Target: phosphoribosylaminoimidazolesuccinocarboxamide synthase (Terrabacteria group; possibly one domain of it): MARVGDTSQLVRKVTMFPLEIVLRNTAAGHFCSRLGVEEGMALKEPVLEYFLKNDDLHDPFVNDDDLVALGTCTREDLAEIAPLARRINEALIEIFAKIDVKLVDFKIEMGRTSDGTLLLADEITPDSCRLWDQRDKSGKVEHLDKDLFRRDLGDIIPAYEEIESRLAELAKSEGIEVAE
Starting binder, a nanobody, with each chain numbered sequentially: EVQLLESGGGLVQAGDSLRLSCAASGRTFSALIGGWFRQAPGKEREFVAAILRILGLIYYADSVKGRFTISRDNAKNTVYLQMNSLKPEDTAIYYCAASDTVSLDLIDDEEGYDYWGQGTQVTVSS

Computed backbone of the complex, before any changes:
């Protein structure tokens, strides 16, 4: 069978937490409007946020106690989710820093297999990250960051292609080819 | 307590194909990098291929490019190595490796991987 996707339908059932998990390293987006802070403010420590996936409620912010009280997940679930999310954040920061990109924030979803293994729902891609270019040729970081990586509607494809190109260059400089 | 279990090794003829699988288990384990190393008799263990769960990055050793394909099944937490056009030089014990952390400087280095399988023998006869 030539299609890899066909084999994935035979996998174990994955039960998703109804959560959007967000890690923030620099103030941007809804964080700024919600807390009244200026975009670009450096955060002293990464901020972990949870949003309940509920279309009728427009995915409200929830904290650990909300989630436990509502029975959405247990303390033990959150104690496993949070460290994994923070390890992912560290890995992404290091990867993007090597290609002169600041990881501003990202969002992920997690679930469990029937045997209790905690899994990421999807591969982490640039589409789920807010990224600011640090290759400012003129020293005007704010302009390049906003123009290159913030344009969700008009410039997503060019930004995505630039990230892929830089990752390919990094792979070549280390003597390892990125498969097509 | 992460465990990696390789399967799919065996004895084949030059030019044949094999598919290796590496299933991972553990309570909190979602490997950010999964890879394969191999060790031929009398040689040091060497890097073969790696796949990152982040950004879709895939890396190959020069000796296997174009012949081997690494892939991942996210729902099974399993990494595969499809080995085509096998040569006697590919004879080795193949080890699955994985880590919850990633350093791009260590993708082809054993020190970049925290968890290791017991290995599966691949023998390619002429």
């Amino acid at each position: 069978m030539a299609r890899v996707g066909d084999t994935s339908q035979l996998v174990r059932k994955v039960t998703m937490f109804p959560l959007e998990i967000v890690l923030r390293n620099t103030a941007a987006g809804h964080f700024c409007s919600r807390l009244g802070v200026e975009e670009g403010m450096a955060l002293k420590e990464p901020v972990l946020e949870y949003f309940l996936k509920n279309d009728d409620l427009h995915d409200p912010f929830v904290n650990d106690d909300d989630l436990v009280a509502l029975g959405t997940c247990t303390r033990e679930d959150l104690a496993e989710i949070a460290p994994l999310a923070r390890r992912i954040n560290e890995a992404l920061i290091e990867i993007f820093a090597k290609i002169d990109v600041k990881l501003v924030d990202f969002k992920i979803e997690m679930g469990r297999t029937s045997d209790g293994t905690l899994l990421l729902a999807d591969e982490i891609t640039p589409d789920s990250c807010r990224l600011w270019d640090q290759r400012d040729k003129s020293g005007k970081v704010e302009h390049l960051d906003k123009d290159l990586f913030r344009r969700d509607l008009g410039d997503i494809i060019p930004a995505y292609e630039e990230i892929e190109s830089r990752l390919a260059e990094l792979a070549k400089s280390e003597g390892i080819e990125v498969a097509e | 307590e992460v465990q990696l279990l390789e399967s799919g090794g065996g004895l084949v003829q030059a030019g044949d194909s094999l598919r290796l699988s590496c299933a991972a288990s553990g309570r909190t384990f979602s490997a950010l990098i999964g890879g394969w190393f191999r060790q031929a008799p009398g040689k040091e263990r060497e890097f073969v291929a790696a796949i990152l769960r982040i950004l879709g990055l895939i890396y190959y050793a020069d000796s296997v490019k174009g012949r081997f394909t690494i892939s991942r099944d996210n729902a099974k937490n399993t990494v595969y190595l499809q080995m085509n056009s096998l040569k006697p030089e590919d004879t080795a014990i193949y080890y699955c490796a994985a880590s919850d952390t990633v350093s791009l400087d260590l993708i082809d280095d054993e020190e970049g991987y925290d968890y290791w399988g017991q290995g599966t023998q691949v023998t390619v006869s002429s």

All the structures and binding outcomes described here were computed by a model; none was measured in a laboratory.

## Candidate 1: positions 29, 56 and 100

The replacements were phenylalanine 29 to valine and glycine 56 to leucine in the binder's first two CDRs, and aspartate 100 to asparagine in CDR3. Predicted affinity was about unchanged, so the working design stayed as it was. Asp100 had formed a salt bridge with target Arg87, on a helix, and Asn100 only grazed that residue. Thr28 also lost its hydrogen bond to target Glu80. In return, Val29 settled against target Leu84 and Leu118, while Leu56 lay against target Glu123 and Ala179. The new greasy contacts may have offset the lost polar ones.

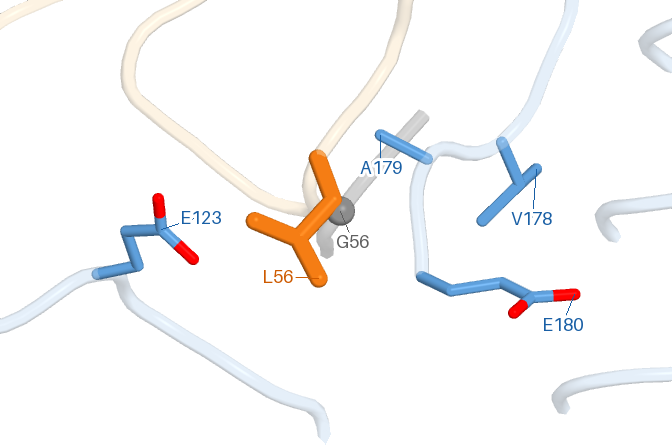
Close-up of glycine 56 to leucine, with the old side chain in gray, the new one in orange and target residues Glu123, Val178, Ala179 and Glu180 in blue. Each close-up shows one of several predicted models, with close polar atoms joined by dashes; the text counts only contacts that most of the models share.

## Candidate 2: positions 55, 105 and 107

Here leucine 55 became arginine in CDR2, and in CDR3 aspartate 105 became glutamine and isoleucine 107 became methionine. Predicted affinity fell sharply, and none of the three was kept. Leu55 had sat among target Ile95, Phe96, Thr125, Pro126 and Leu167, Asp105 had paired with target Lys98, and Ile107 had touched target Ile176. The model could not place the new side chains reliably. A likely contributor is the charge of Arg55, which suits such a greasy setting poorly.

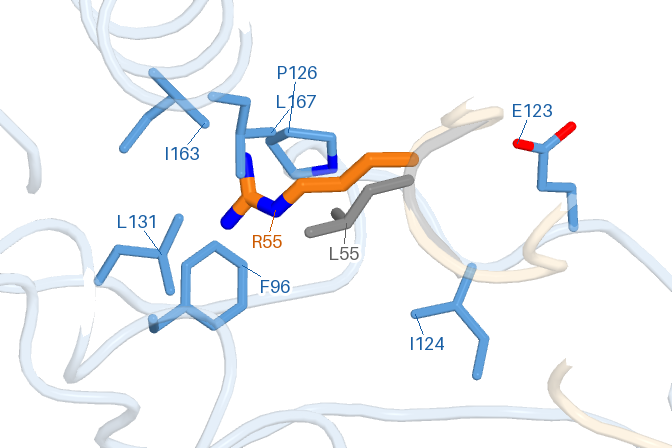
Close-up of leucine 55 to arginine, laid onto the earlier design's pose, with target residues Phe96, Glu123, Ile124, Pro126, Leu131, Ile163 and Leu167.

## Candidate 3: positions 29, 58 and 107

The replacements were phenylalanine 29 to tyrosine, isoleucine 58 to phenylalanine and isoleucine 107 to threonine. Together they were predicted to impair binding, and the working design did not change. Tyr29 touched target Thr117 and Leu118 only lightly, much as Phe29 had. Phe58 gained contact with target Glu177, Val178 and Ala179, including a backbone-to-backbone hydrogen bond with Glu177. Thr107, however, lost Ile107's hold on target Ile176. That loss may have mattered, since threonine is smaller and more polar, but the contacts as a whole do not explain the drop.

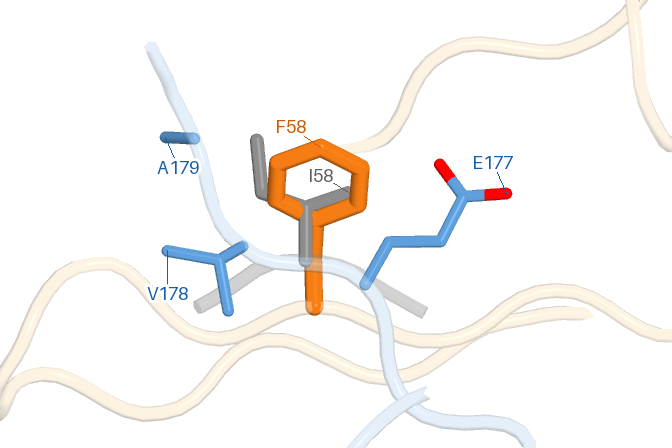
Close-up of isoleucine 58 to phenylalanine, with target residues Glu177, Val178 and Ala179.

## Candidate 4: positions 56, 100 and 104

Glycine 56 was changed to leucine, aspartate 100 to arginine and leucine 104 to lysine. The set was computed to be strongly unfavorable and was dropped. Before the change, Gly56 made a backbone hydrogen bond to target Glu123, Asp100 bridged to target Arg87, and Leu104 rested on target Ile95 and Lys98, both on a helix. No dependable contacts could be read for the replacements. Lys104 probably hurt, because it put a positive charge next to the target's own Lys98.

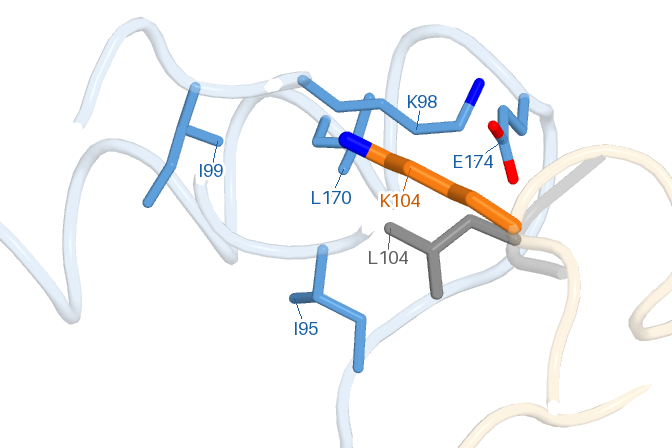
Close-up of leucine 104 to lysine, laid onto the earlier design's pose, with target residues Ile95, Lys98, Ile99, Leu170 and Glu174.

## Candidate 5: positions 54, 55 and 102

This candidate carried isoleucine 54 to tryptophan, leucine 55 to proline and valine 102 to tryptophan. It brought a large predicted loss, leaving the working design in place. Ile54 had nestled against target Leu92 and Ile95, and Leu55 had combined its greasy contacts with a backbone-to-backbone hydrogen bond to target Ile124. Val102 had only brushed target Ala91 and Glu94. The modelled position of the new residues was too uncertain to interpret. Proline's rigid ring limits backbone hydrogen bonding, which may be part of the reason.

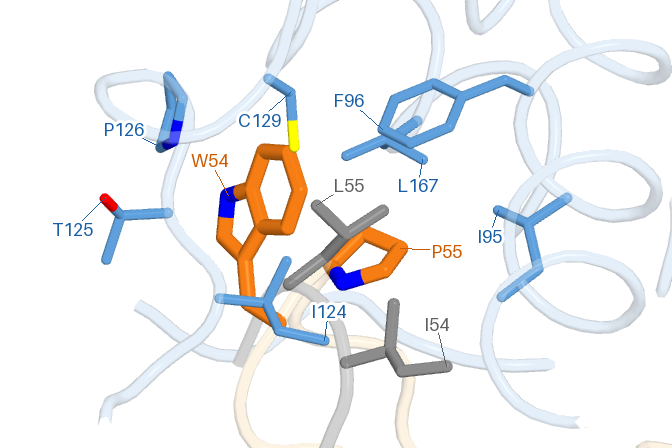
Close-up of leucine 55 to proline and isoleucine 54 to tryptophan, with target residues Ile95, Phe96, Ile124, Thr125, Pro126, Cys129 and Leu167.

## Candidate 6: positions 53, 102 and 104

Arginine 53 was replaced by valine, valine 102 by asparagine and leucine 104 by tryptophan. Predicted affinity decreased, and the replacements were not carried forward. The side chain of Arg53 had hydrogen-bonded to the backbone of target Leu120, on a strand; Val102 had made light contact with the helix; and Leu104 had covered target Ile95 and Lys98. What replaced these contacts is unclear from the model. Tryptophan is much bulkier than leucine and may not have fitted at position 104.

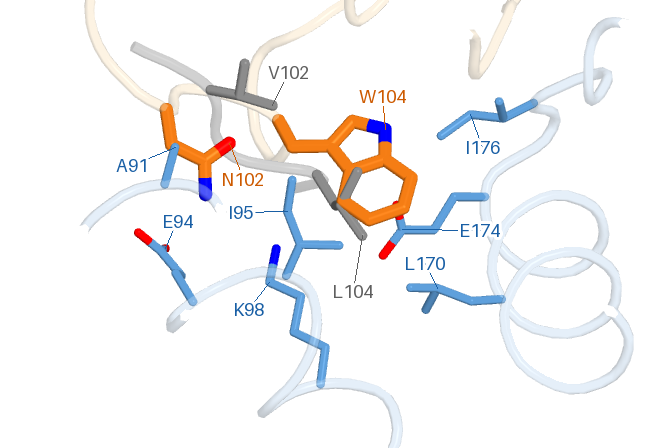
Close-up of leucine 104 to tryptophan and valine 102 to asparagine, with target residues Ala91, Glu94, Ile95, Lys98, Leu170, Glu174 and Ile176.

## Candidate 7: positions 27, 53 and 102

The three replacements were arginine 27 to valine, arginine 53 to lysine and valine 102 to threonine. They were predicted to impair binding, so the working design stood. Lys53 kept both the hydrogen bond to the backbone of target Leu120 and the contact with its side chain, and Thr102 gained contact with target Ala91. Val27 still touched target Glu80 lightly, but Thr28 nearby lost its hydrogen bond to that glutamate. Removing Arg27's positive charge near Glu80 is one possible cause.

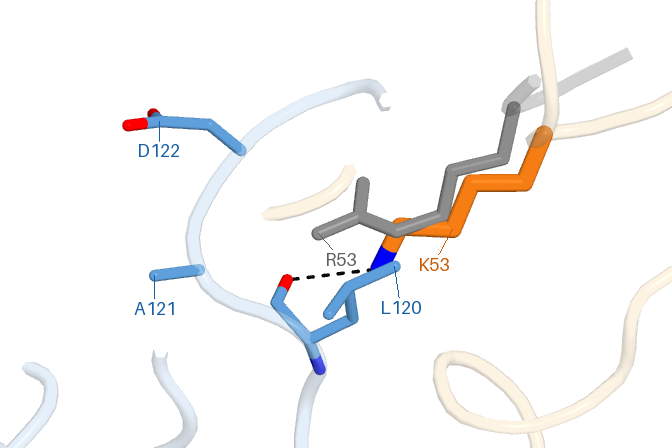
Close-up of arginine 53 to lysine, with target residues Leu120, Ala121 and Asp122.

## Candidate 8: positions 29, 53 and 104

Phenylalanine 29 became arginine, arginine 53 became serine and leucine 104 became histidine. The combination was computed to be highly unfavorable and went no further. Phe29 had only skimmed the target strand at Leu118 and Leu119, whereas Arg53 had held the backbone of Leu120 and Leu104 had lain on target Ile95 and Lys98. The model gave no trustworthy view of the new contacts. Histidine is more polar than leucine and probably matched Ile95 less well.

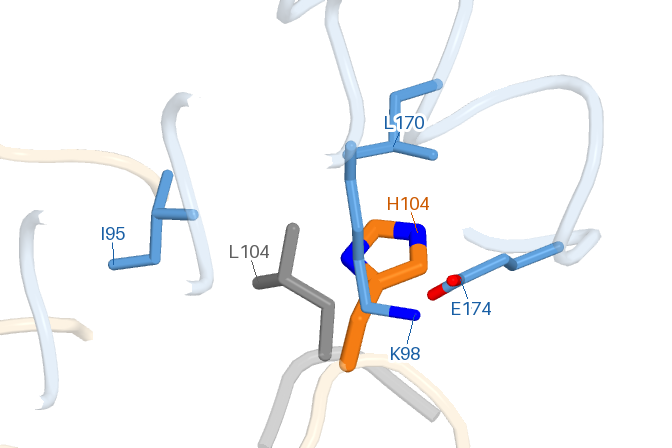
Close-up of leucine 104 to histidine, laid onto the earlier design's pose, with target residues Ile95, Lys98, Leu170 and Glu174.

## Candidate 9: positions 100, 105 and 108

All three replacements were in CDR3: aspartate 100 to glutamate, aspartate 105 to tryptophan and aspartate 108 to leucine. The result was a predicted loss, and the working design was retained. Glu100 preserved the salt bridge with target Arg87, and Leu108 gained contact with target Ile176. Trp105 moved to target Glu174, giving up Asp105's salt bridge with target Lys98. The whole binder shifted, and Leu32 came away from target Ile88. Losing the negative charge opposite Lys98 is a plausible reason for the decline.

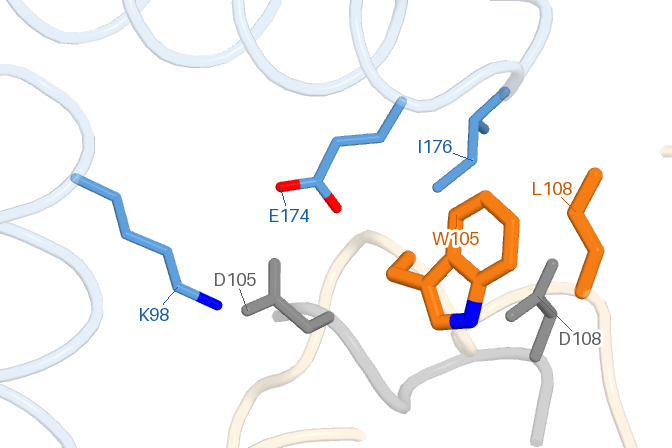
Close-up of aspartate 105 to tryptophan and aspartate 108 to leucine, with target residues Lys98, Glu174 and Ile176.

## Candidate 10: positions 32, 53 and 104

Leucine 32 was swapped for valine, arginine 53 for phenylalanine and leucine 104 for glutamine. Predicted affinity dropped by a wide margin, and nothing was carried forward. Leu32 had rested on target Ile88, Arg53 had bonded to the backbone of target Leu120, and Leu104 had covered target Ile95 and Lys98. The replacements' own contacts could not be established. Gln104 offers a polar group where leucine had made greasy contact, which may have contributed.

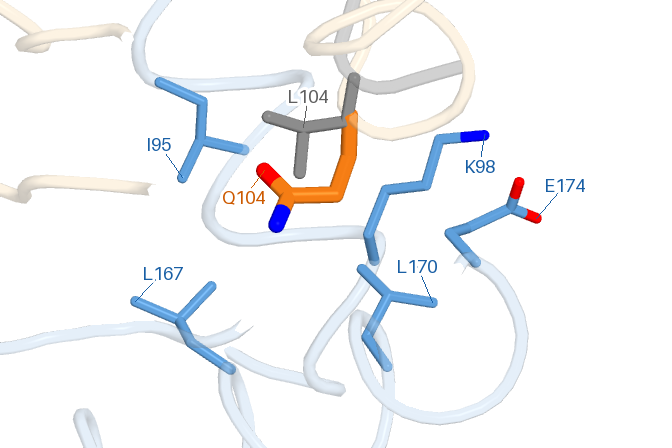
Close-up of leucine 104 to glutamine, with target residues Ile95, Lys98, Leu167, Leu170 and Glu174.

## Candidate 11: positions 28, 32 and 52

The replacements were threonine 28 to proline, leucine 32 to glutamate and leucine 52 to tryptophan. Binding was predicted to be severely impaired, and the working design was unaltered. Thr28 had hydrogen-bonded to target Glu80 and Leu32 had sat on target Ile88, while Leu52 had made only slight contact with target Ile95 and Glu123. No settled arrangement emerged for the new residues. A charged glutamate is a poor partner for Ile88, which may account for some of the loss.

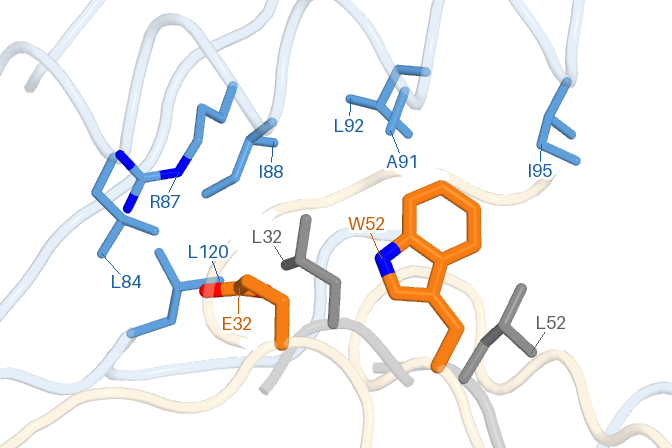
Close-up of leucine 32 to glutamate and leucine 52 to tryptophan, with target residues Leu84, Arg87, Ile88, Ala91, Leu92, Ile95 and Leu120.

## Candidate 12: positions 32, 56, 57 and 59

Leucine 32, glycine 56 and leucine 57 were each changed to tryptophan, and tyrosine 59 to methionine. This produced a large predicted loss, and the set was rejected. In the working design, Leu32 met target Ile88, Leu57 met target Leu167, Tyr59 met target Ile176, and Gly56 bonded to target Glu123 through its backbone. Where the new side chains would sit remained unresolved. Three added tryptophans may simply have been too much bulk for a close-fitting surface.

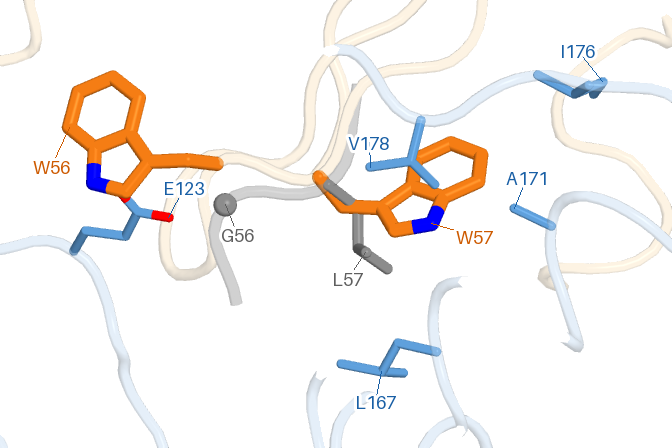
Close-up of leucine 57 to tryptophan and glycine 56 to tryptophan, laid onto the earlier design's pose, with target residues Glu123, Leu167, Ala171, Ile176 and Val178.

## Candidate 13: positions 29, 30 and 108

Phenylalanine 29 was replaced by tyrosine, serine 30 by glutamate and aspartate 108 by leucine. Predicted affinity rose, and all three became part of the working design. Tyr29 now lay against target Leu84, Arg87 and Leu118 and hydrogen-bonded to Arg87. Glu30 formed a backbone-to-backbone hydrogen bond with target Leu118 and touched Leu119. Leu108 had no lasting contact, and Asp100 lost its salt bridge with Arg87. Tyrosine's ring and hydroxyl group, able to pack and hydrogen-bond at once, may have helped, although Tyr29 made only light contact in Candidate 3. The three effects cannot be separated.

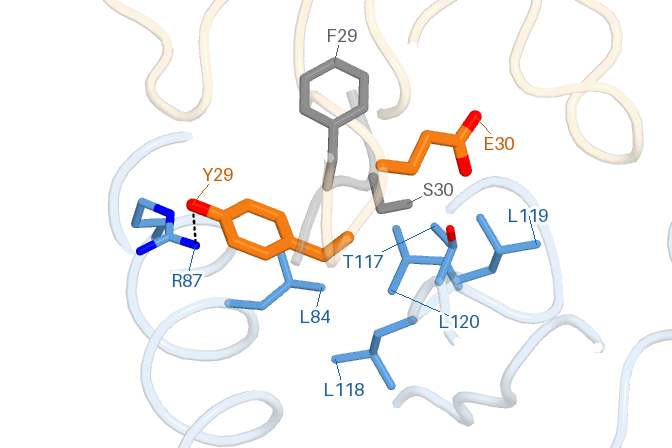
Close-up of serine 30 to glutamate and phenylalanine 29 to tyrosine, with target residues Leu84, Arg87, Thr117, Leu118, Leu119 and Leu120.

## Candidate 14: positions 27, 56 and 58

Against the updated working design, arginine 27 became threonine, and glycine 56 and isoleucine 58 both became tryptophan. Predicted affinity decreased, and the replacements were discarded. Trp56 gained a hydrogen bond to target Glu123 and contact with Thr125, but Gly56's backbone bonds to Glu123 and Ala179 were gone. Ile58 had bonded through its backbone to target Glu177, and Trp58 held nothing steadily. Leu55 also lost target Pro126. Putting a large side chain where glycine had been may have disturbed these neighbors.

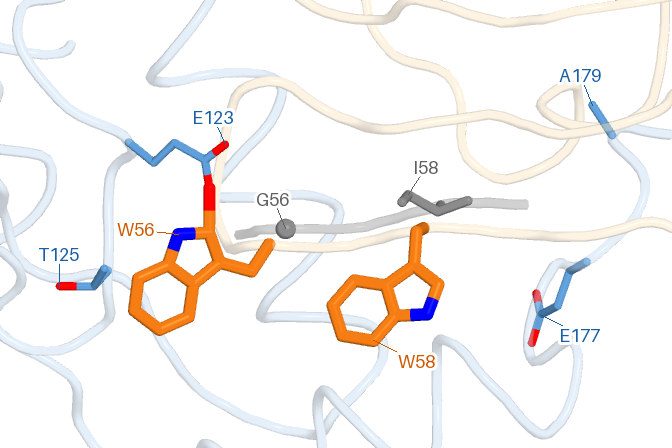
Close-up of glycine 56 to tryptophan and isoleucine 58 to tryptophan, with target residues Glu123, Thr125, Glu177 and Ala179.

## Candidate 15: positions 29, 30, 54 and 100

Tyrosine 29 was changed to lysine, glutamate 30 to arginine, isoleucine 54 to leucine and aspartate 100 to serine. The outcome was a steep predicted loss, so the working design held. Tyr29 had engaged target Arg87, Glu30 had bonded to the Leu118 backbone, Ile54 had filled a greasy patch of Ala91, Leu92, Ile95 and Ile124, and Asp100 had bonded to Arg87 through its backbone. The fate of these contacts could not be determined. New positive charges at positions 29 and 30, close to Arg87, are a likely source of trouble.

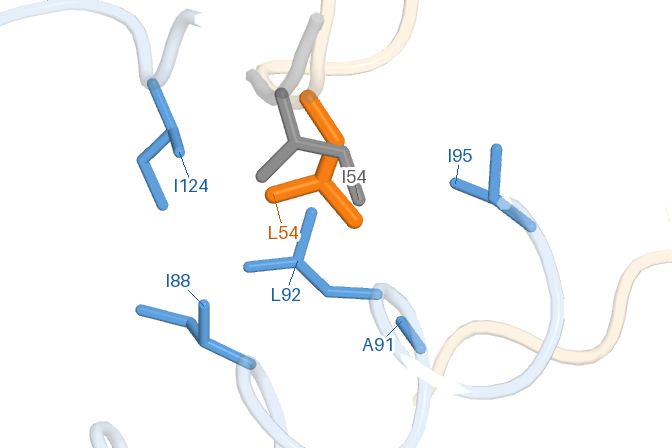
Close-up of isoleucine 54 to leucine, with target residues Ile88, Ala91, Leu92, Ile95 and Ile124.

## Candidate 16: positions 28, 53, 100 and 101

The replacements were threonine 28 to alanine, arginine 53 to tyrosine, aspartate 100 to lysine and threonine 101 to tyrosine. Together they gave a predicted gain, and all four entered the working design. Lys100 kept the backbone hydrogen bond to target Arg87 and also lay along its side chain, where Tyr101 joined it. Glu30 added a backbone hydrogen bond to Arg87. Ala28 made no lasting contact, and Tyr53 only touched Glu123, giving up Arg53's bond to the backbone of Leu120; the side chain of framework residue Asn74 gained a bond there. Tyr29 moved off Arg87. Tyr101's flat aromatic ring, a good surface for an arginine side chain, may explain part of the gain.

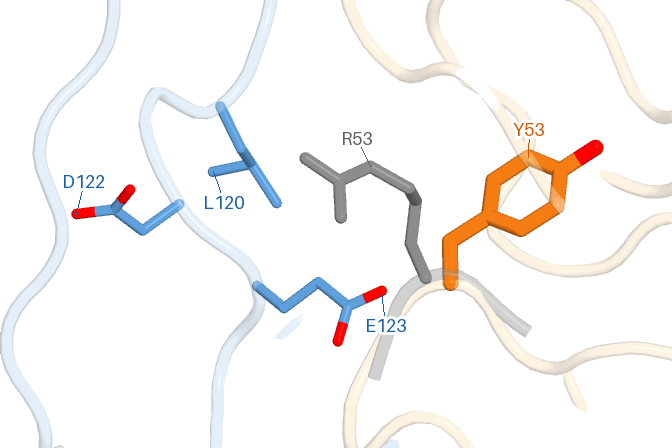
Close-up of arginine 53 to tyrosine, with target residues Leu120, Asp122 and Glu123.

## Candidate 17: positions 54, 55, 102 and 105

Isoleucine 54 became leucine, leucine 55 isoleucine, valine 102 asparagine and aspartate 105 serine. The set was computed to be unfavorable, and the working design was left alone. Leu54 lost target Ala91 and Ile95, and Ile55 lost Leu92, Phe96 and Thr125. Asn102 no longer rested on Ala91, and Ser105 had no steady contact in place of the salt bridge with target Lys98. Lys100 also came away from Arg87. Serine has no charge to offer Lys98, which probably accounts for some of the decline.

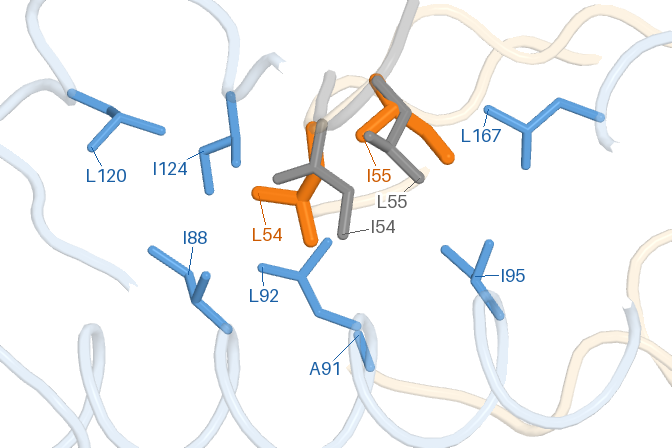
Close-up of leucine 55 to isoleucine and isoleucine 54 to leucine, with target residues Ile88, Ala91, Leu92, Ile95, Leu120, Ile124 and Leu167.

## The final design

The best design overall was the one reached at Candidate 16, with predicted affinity far above that of the starting binder. Its modelled interface is only moderately certain.

Final binder: EVQLLESGGGLVQAGDSLRLSCAASGRAYEALIGGWFRQAPGKEREFVAAILYILGLIYYADSVKGRFTISRDNAKNTVYLQMNSLKPEDTAIYYCAASKYVSLDLILDEEGYDYWGQGTQVTVSS

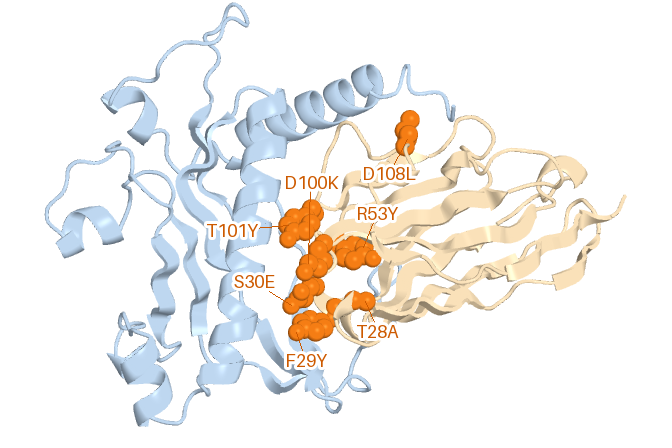
The whole final complex, with the target in pale blue, the binder in pale orange and the side chains that differ from the start shown as orange spheres.

## What this target wants from a binder

The predictions favor a greasy center flanked by polar and charged contacts. At the center, Ile54 and Leu55 cover target Leu92, Ile95, Phe96 and Ile124, with Leu32 on Ile88 and Leu104 on Ile95. These positions favor medium-sized greasy side chains. Every candidate that altered one of them did worse, whether the newcomer was charged, polar, very bulky or, at 54 and 55, just a differently shaped relative. Each had other replacements alongside, so the cost of any single one is unknown.

Asp105 should stay negative to pair with target Lys98: glutamine, tryptophan and serine all appeared in weaker candidates. Val102 is best left small and greasy near target Ala91, though the evidence there is also shared.

Around target Arg87, the best design uses Lys100 and Tyr101, plus backbone bonding from Glu30. The starting salt bridge from Asp100 was therefore not essential. Positive charge is not ruled out beside Arg87, since Lys100 belongs to the best design, but arginine or lysine at position 29 appeared only in much weaker candidates. Tyrosine at 29 and glutamate at 30 look favorable as part of a set. At 53, tyrosine came with a gain, while valine, lysine, serine and phenylalanine came with losses; the contacts do not show why.

Bulk at Gly56 is a risk: tryptophan accompanied losses twice, and leucine was neutral in one set and part of a large loss in another. The safest course the predictions suggest is to preserve the greasy center and the Asp105 pairing, and to look for gains at the edge around Arg87.